The target is a DUF2642 domain-containing protein from Paenibacillaceae, or possibly one domain of it: MNFSQALAAFIGRKIEAFLTNQFVQGTLLGVGDGFFTVQVPNPSYTSPTIQVTVFIQNVEFVRILAA

The starting binder is an antibody Fv with heavy and light variable domains: VH: QVQLVQSGAEVKKPGASVKVSCKASGYTIEYDRIHWVRQAPGQGLEWMGRILPEGSIPKYAPRLQDRVTMTRDTSTSTVYMELSSLRSEDTAVYYCARDDLRRNEFYWGQGTTVTVSS VL: DVVMTQSPLSLPVTLGQPASISCKSSQSLLNILGQYNLHWFQQRPGQSPRRLIYKASNRDSGVPDRFSGSGSGTDFTLKISRVEAEDVGVYYCMQGVTLPDTFGQGTRLEIK

The two are predicted to dock like this:
């Protein structure tokens, strides 16, 4: 089972993704070939969340948050 | 009360190796990034690399990747930086720095002076 | 490597006066969250560096509010609204968007 297949089991869960020099926390929306998408809170107000694409090559590790 | 305490100053001959330690007190370093940055006398800061949580591969500056090794001992909350094939140009103060991206906290060790002379 | 260029390299300032330090990068420092991975560090004489500002404009804990950061894209500025004697030292910008992390050359702030 590769990283993408393992991660796909947690779609819908809150995750913490630690990238090269970036921290991304949000809800795992989907997993694709070489990437995954995360719904991240948007403090800017006009939209409550934004969707970011995370390329797996830039991921150092992912933590799955409880429930 | 996070403190990073580094090992003491060292004097080395060209061609030798040096291994500098950096001990975190007050908690575990399992999820923290530990950077190593050096500063030659009278010069600016040079990023050498960083070691990541257990199970992750360290990242090294390309200029140093053939000579630098970073390791971690989580049981003692200590990270190590080893630089081999030392040259006089490696004379510097070597700093470790803890980078907690989750809490946006950044702390430096006190520095370790390494002098390379014949 | 991303080149970080600071100006001025030497900055003599009268106590109580403002100071401004520029940092320019050779490429955009924007990250995937729309933030700039540009950070400012202070190194007082004989001491380890200390981070002042992270992600262009956020003060670290314990940093006086006379320090502020601004900028976007490739152009960033650190400002000190009223310089105090304890502000003497060298100031560095650093980018963290692309490995290797890189620093500017440093700006030496002195009281004249």
């Amino acid at each position: 089972m590769n990283f993408s297949q393992a991660l796909a089991a947690f779609i819908g869960r809150k995750i913490e993704a630690f990238l090269t020099n970036q921290f991304v926390q949000g809800t795992l929306l989907g997993v694709g070939d070489g990437f995954f998408t995360v719904q991240v809170p948007n403090p800017s107000y006009t939209s409550p969340t934004i969707q970011v694409t995370v390329f797996i090559q830039n991921v150092e590790f992912v933590r799955i948050l409880a429930a | 009360q996070v403190q990073l305490v580094q090992s003491g100053a060292e004097v080395k001959k060209p061609g030798a190796s040096v291994k500098v330690s950096c001990k975190a007190s007050g908690y575990t370093i399992e999820y923290d990034r530990i950077h190593w940055v050096r500063q030659a006398p009278g010069q600016g800061l040079e990023w050498m690399g960083r070691i990541l949580p257990e199970g992750s591969i360290p990242k090294y500056a390309p200029r140093l990747q053939d000579r630098v090794t970073m390791t971690r001992d989580t049981s003692t909350s200590t990270v190590y930086m080893e630089l081999s094939s030392l040259r006089s140009e490696d004379t510097a103060v070597y700093y470790c720095a803890r980078d907690d991206l989750r809490r946006n906290e950044f702390y430096w060790g006190q520095g370790t002076t390494v002098t390379v002379s014949s | 490597d991303v080149v970080m260029t600071q100006s001025p390299l030497s900055l003599p300032v009268t106590l109580g006066q403002p100071a401004s330090i520029s940092c320019k990068s050779s490429q955009s420092l924007l990250n995937i969250l729309g933030q700039y991975n540009l950070h400012w560090f202070q190194q007082r004489p004989g001491q380890s560096p200390r981070r002042l500002i992270y992600k262009a404009s956020n003060r670290d804990s314990g940093v006086p509010d006379r320090f502020s950061g601004s900028g976007s894209g490739t152009d960033f500025t650190l400002k000190i609204s009223r310089v105090e004697a304890e502000d003497v030292g060298v100031y560095y910008c650093m980018q963290g968007v692309t490995l290797p992390d890189t620093f500017g050359q440093g700006t030496r702030l002195e009281i004249k």

Numbering is sequential along each chain. Binder residues are marked heavy or light, and all others belong to the target.

The site is mostly strands, plus a loop at Thr20 and Asn21. It offers aromatic rings (Phe18, Phe23, Phe61), a valine patch (Val24, Val40, Val52) and several charges (Glu16, Glu60, Arg63). The heavy chain starts over the rings and charges, the light chain covers the valines and Gln22, and both reach the loop. However believable they look, all structures and binding effects here are computed, not measured.

## Round 1: Heavy 33 and light 96

Heavy Arg33 hydrogen bonds to the backbone of Leu19 and Thr20, while light Gly96 uses its own backbone to bond with Asn21. What do heavy R33F and light G96Q do?

In silico the variant ties with the starting design, which stays. Heavy Phe33 only grazes Phe18 and Leu19, while light Gln96 keeps the backbone bond. New contacts nearby, including light Val97 bonding to Asn21, may offset the loss of the arginine.

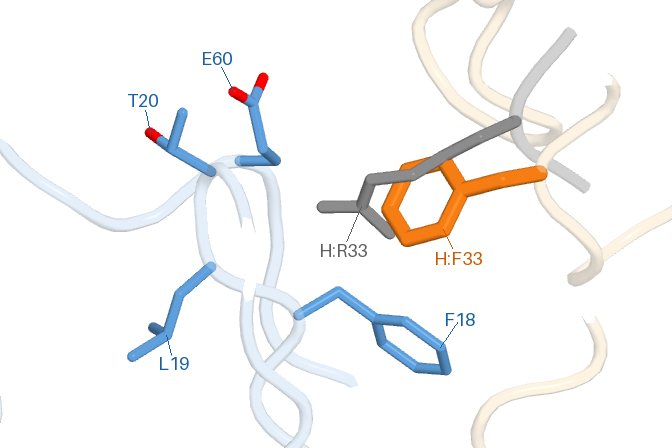
Heavy R33F near Phe18, Leu19, Thr20 and Glu60, with the old side chain gray, the new one orange and target residues blue. Dashes in these pictures mark polar contacts in a single prediction; the discussion ignores those that don't recur across predictions.

## Round 2: Tyrosine and leucine at the loop

What if the same loop-binding residues receive the replacements heavy R33Y and light G96L?

The prediction is again about level, and neither is kept. Heavy Tyr33 rests against Phe18 and bonds to the Leu19 backbone, plausibly a fair trade for arginine. Light Leu96 touches Asn21 and retains the backbone bond, which requires no particular side chain.

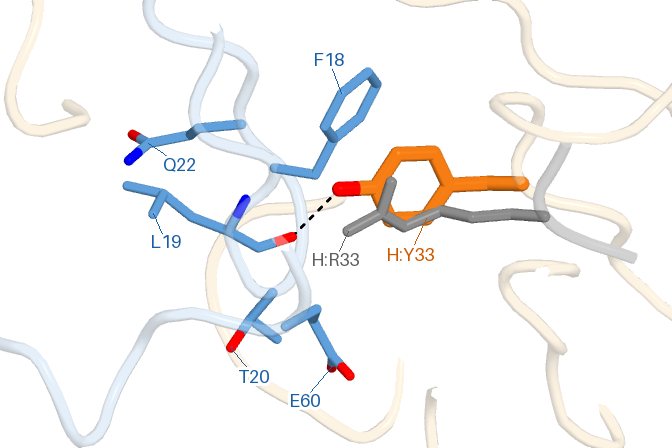
Heavy R33Y beside Phe18, Leu19 and Thr20.

## Round 3: Heavy 59, light 33 and light 37

Light Leu33 lies against Gln22 and the valine patch. Heavy Lys59 just brushes Glu60, as light Asn37 does Asn21 and Gln22. How do heavy K59Y, light L33K and light N37I fare?

They underperform the start by a wide margin in silico and are dropped. The binder cannot be placed reliably, so there are no new contacts to read. A charged lysine on nonpolar valines is one suspect, though either companion replacement could contribute.

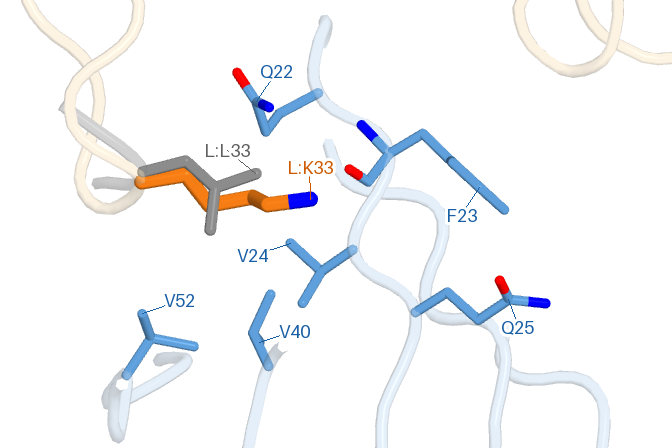
Light L33K laid onto the earlier design's pose, near Gln22, Val24, Val40 and Val52.

## Round 4: Position 33 in both chains

With heavy Arg33 holding the target's backbone and light Leu33 covering the valines, what comes of heavy R33M and light L33W?

This pair underperforms in silico, leaving the start in place. Its pose is too uncertain to explain why. Tryptophan may be too bulky for the patch, but its effect cannot be separated from the methionine's.

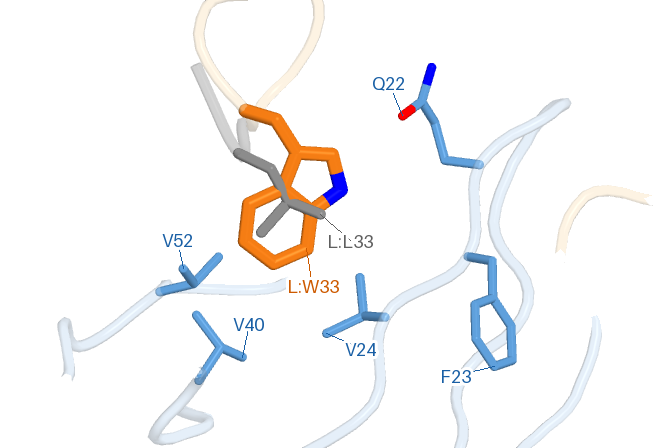
Light L33W with Gln22, Val24, Val40 and Val52.

## Round 5: A proline and a glycine

Heavy Pro53 sits against Phe61, and the backbone of light Gly96 bonds to Asn21. What follows from heavy P53V and light G96S?

The variant outperforms the start in silico and becomes the best design so far. Its contacts do not explain the gain: heavy Val53 has no lasting contact, and light Ser96 hardly reaches Asn21. Heavy Leu101 shifts from Asn21 and Gln22 to Phe23. Since proline and glycine strongly influence backbone shape, the binder's loops may be settling differently.

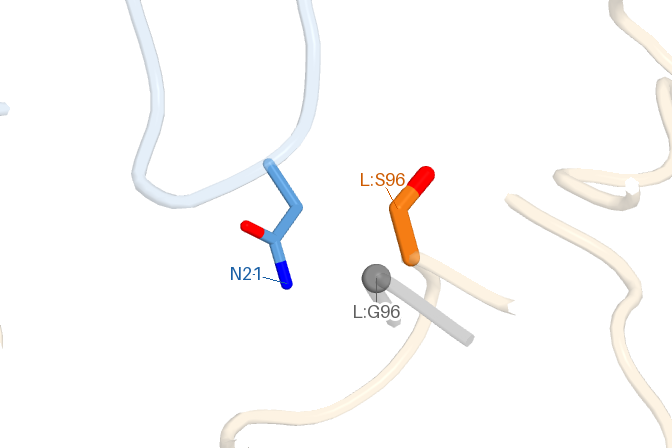
Light G96S next to Asn21.

## Round 6: Heavy 54 and light 97

Heavy Glu54 leans on Phe61, while light Val97 skims Asn21. How does the design respond to heavy E54V and light V97Q?

It outperforms the round 5 design in silico, and both replacements carry forward. Heavy Val54 still meets Phe61, light Gln97 bonds to Asn21 through its backbone, and light Ile32 trades contact with Val52 for a backbone bond to Gln22. Nonpolar valine probably suits the ring better than an acid does, though neither replacement is tested alone.

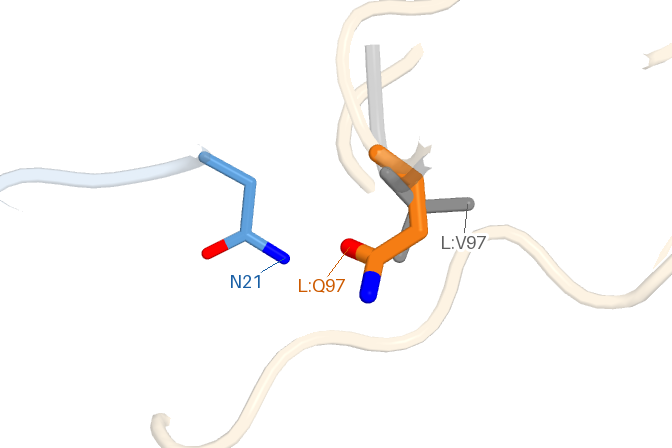
Light V97Q next to Asn21.

## Round 7: Heavy 33 and heavy 101

Heavy Arg33 now bonds to the Leu19 backbone and forms a salt bridge with Glu60. Heavy Leu101 touches Phe18 and Phe23. What happens with heavy R33Y and heavy L101R?

The computed result hardly moves, so the round 6 design stands. Heavy Tyr33 keeps the Leu19 bond and meets Phe18, while heavy Arg101 retains Phe23. Tyrosine may be covering the ring that leucine leaves, and the salt bridge appears dispensable.

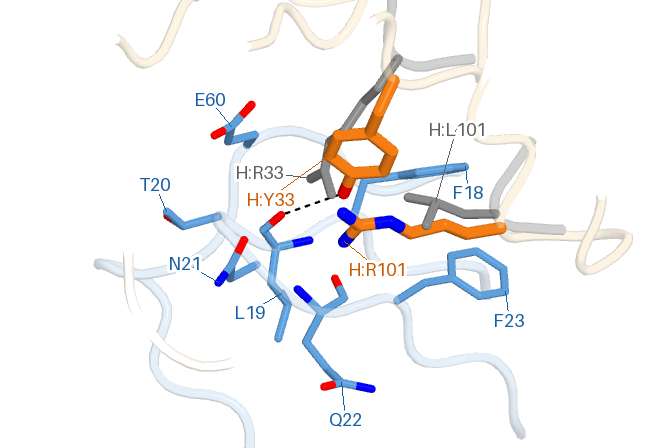
Heavy R33Y and heavy L101R around Phe18, Leu19, Phe23 and Glu60.

## Round 8: Small hydroxyl side chains

Heavy Arg50 bonds to the Thr20 backbone and pairs with Glu60. The backbones of light Ile32 and light Gln97 bond to Gln22 and Asn21, respectively. Where do heavy R50T, light I32T and light Q97S lead?

In silico, the combination greatly underperforms the best design so far and is discarded. Light Thr32 and light Ser97 still bond to the same partners, but heavy Thr50 loses hold of the target. The likeliest cause is that threonine lacks arginine's reach and charge, although this round does not isolate it.

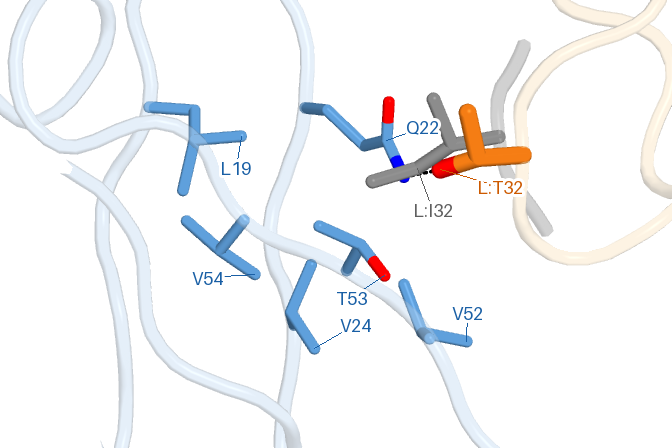
Light I32T near Gln22, Val24 and Val52.

## Round 9: Across the heavy loops

Neither heavy Thr28 nor heavy Gly55 consistently touches the target, while heavy Leu101 meets Phe18 and Phe23. What is the effect of heavy T28S, G55V and L101R?

Together they outperform the round 6 design in silico, and all are kept. Heavy Val55 joins heavy Val54 on Phe61, heavy Arg101 lies against Phe23, and heavy Ser28 stays out of contact. Light Ile32 and light Leu33 gain packing on the valine patch, while some polar links go, including heavy Arg33's salt bridge. Heavy L101R was part of an earlier tie, so fuller coverage of Phe61 is a reasonable but unproven explanation.

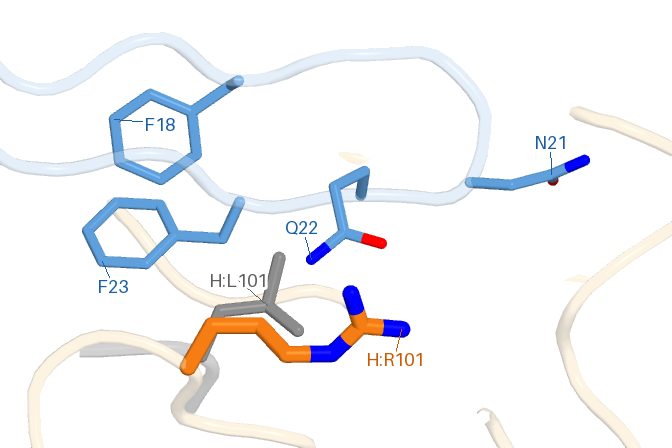
Heavy L101R beside Phe18, Asn21, Gln22 and Phe23.

## Round 10: Charged heavy residues

Heavy Arg33 now bonds to the backbone of Leu19 and Gln22, whereas heavy Asp99 and heavy Arg103 have no regular target partner. What do heavy R33Y, D99N and R103F change?

Very little changes in silico, and the round 9 design remains. Heavy Tyr33 preserves the Leu19 bond, and the other new side chains stay off the target, which may be why removing these charges is tolerated.

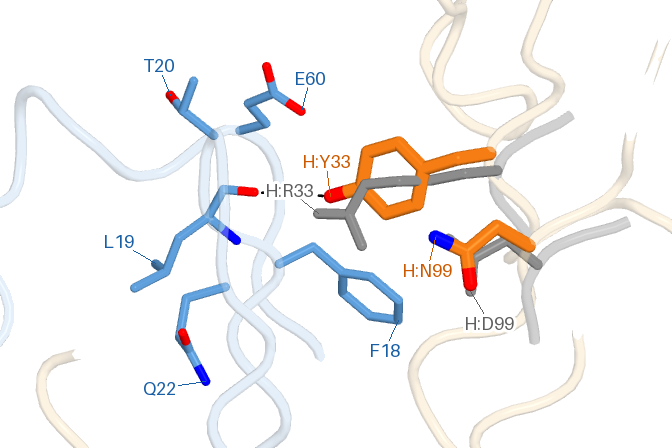
Heavy R33Y and heavy D99N with Phe18, Leu19 and Gln22.

## Round 11: Exchanging tyrosine and valine

Heavy Tyr31 spans Phe18, Phe61 and Arg63, and heavy Val54 also presses on Phe61. How does the exchange of heavy Y31V and heavy V54Y turn out?

It severely underperforms the best design so far in silico and is set aside. Heavy Val31 keeps Phe18 and Arg63 but misses Phe61, and heavy Tyr54 finds no stable contact. Although heavy Leu52 picks up Phe61, covering that ring seems to depend on where the large and small side chains sit.

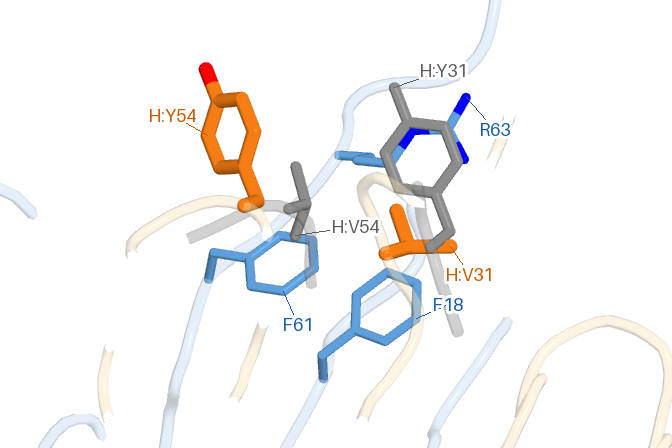
Heavy Y31V and heavy V54Y around Phe18, Phe61 and Arg63.

## Round 12: Light 35 and light 98

At this stage light Gln35 only brushes Gln22, and light Thr98 does the same with Asn21. What about light Q35E and light T98G?

The variant draws level in silico and is not adopted. Both new residues make the same glancing contacts, suggesting that these positions contribute little.

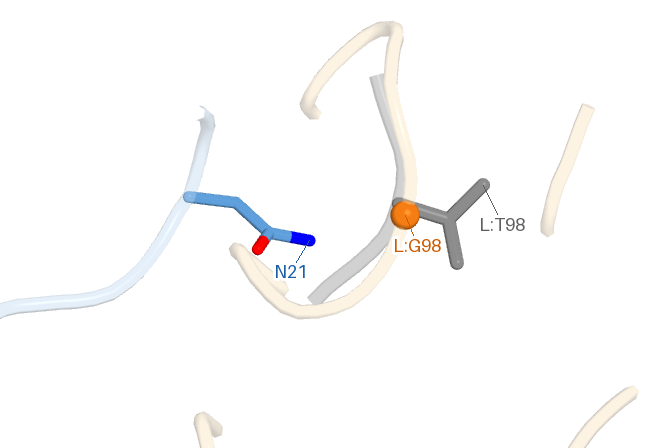
Light T98G near Asn21.

## Round 13: A serine in each chain

Heavy Lys59 grazes Thr20 and Glu60, and light Asn37 now hydrogen bonds to Gln22. What results from heavy K59S and light N37S?

The pair underperforms sharply in silico, so the round 9 design holds. Neither serine stays in touch with the target, and the heavy contacts rearrange, with heavy Val55 leaving Phe61. The lost Gln22 bond may matter, as may the loss of positive charge near Glu60. Both positions also changed in round 3, so their roles remain entangled.

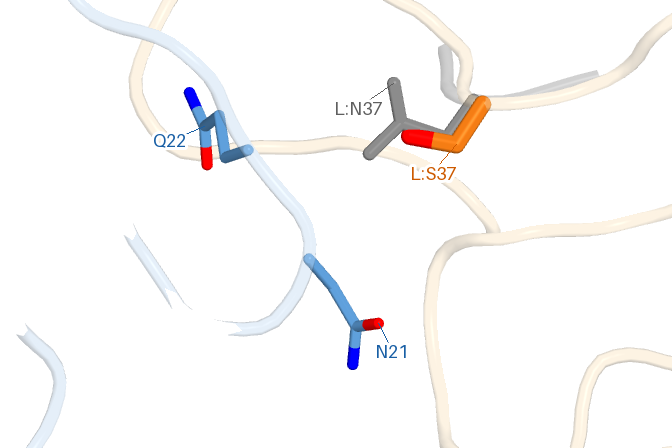
Light N37S beside Asn21 and Gln22.

## Round 14: Heavy 55, heavy 102 and light 37

Heavy Arg102 forms a salt bridge with Glu16 and lies against Phe18 and Phe23, close to the like charge of Arg63. Heavy Val55 meets Phe61, and light Asn37 bonds to Gln22. How do heavy V55Y, heavy R102Q and light N37R compare?

They underperform the best design so far by a long way in silico and are rejected. No dependable pose emerges. Losing the salt bridge could outweigh any relief from repulsion, and the larger tyrosine or arginine could crowd the interface.

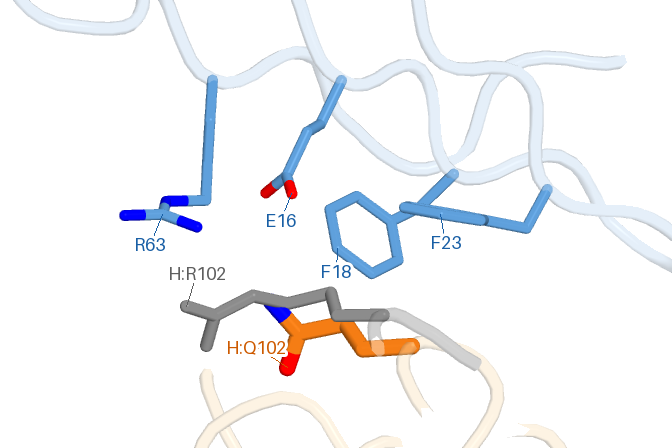
Heavy R102Q with Glu16, Phe18, Phe23 and Arg63.

## Round 15: Related side chains

Heavy Tyr31 contacts Phe18, Phe61 and Arg63, heavy Arg101 rests on Phe23, and light Leu33 covers the valines. What do heavy Y31F, heavy R101K and light L33F bring?

In silico the variant underperforms, and it is not kept. Each new residue retains the old partners, and light Phe33 adds Gln22, while heavy Arg102 loses its packing against Glu16. These small differences do not clearly explain the decline.

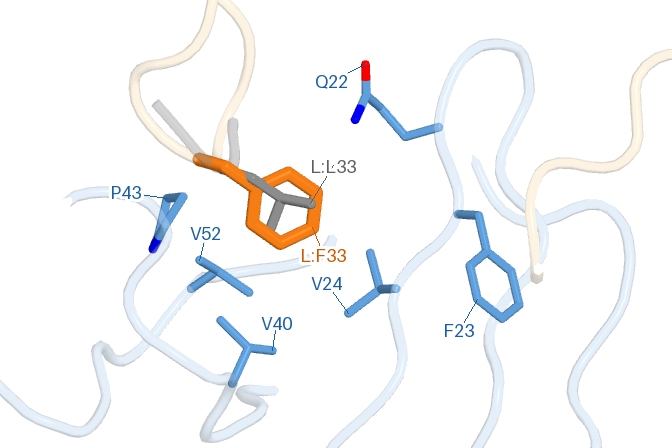
Light L33F against Gln22, Val24, Val40 and Val52.

## What this target wants

The best design overall comes from round 9: VH: QVQLVQSGAEVKKPGASVKVSCKASGYSIEYDRIHWVRQAPGQGLEWMGRILVVVSIPKYAPRLQDRVTMTRDTSTSTVYMELSSLRSEDTAVYYCARDDRRRNEFYWGQGTTVTVSS VL: DVVMTQSPLSLPVTLGQPASISCKSSQSLLNILGQYNLHWFQQRPGQSPRRLIYKASNRDSGVPDRFSGSGSGTDFTLKISRVEAEDVGVYYCMQSQTLPDTFGQGTRLEIK

It carries heavy T28S, P53V, E54V, G55V and L101R, plus light G96S and V97Q. It far outperforms the start in silico, with moderate confidence in its predicted interface.

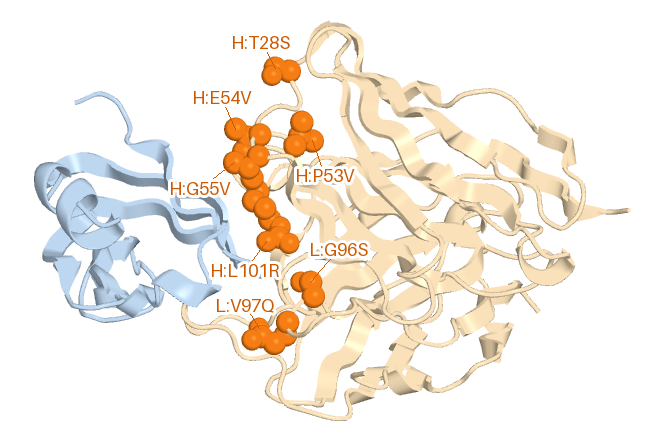
The final complex, with the target pale blue, the binder pale orange and side chains that differ from the start as orange spheres.

Because replacements always come in groups, preferences at single positions are inferences. The predictions favor close coverage of the aromatic rings: heavy Tyr31 across Phe18 and Phe61, heavy Leu52 on Phe18, compact valines at heavy 54 and 55 on Phe61, and heavy Arg101 along Phe23. They also favor long, positive side chains facing the acids, with heavy Arg50 at Glu60 and heavy Arg102 at Glu16.

On the light chain, they favor aliphatic Ile32 and Leu33 over the target's valines. Small amides at light 31 and 37 bond to Gln22, and the backbone of light 97 bonds to Asn21. Heavy 33 appears to accept aromatic replacements, and light 35 and 98 also have some latitude.

The variants that fare poorly in silico suggest avoiding charge or aromatic bulk at light 33, shorter side chains at heavy 31, 50 or 102, tyrosine at heavy 54 or 55, and replacing heavy Lys59 and light Asn37 together.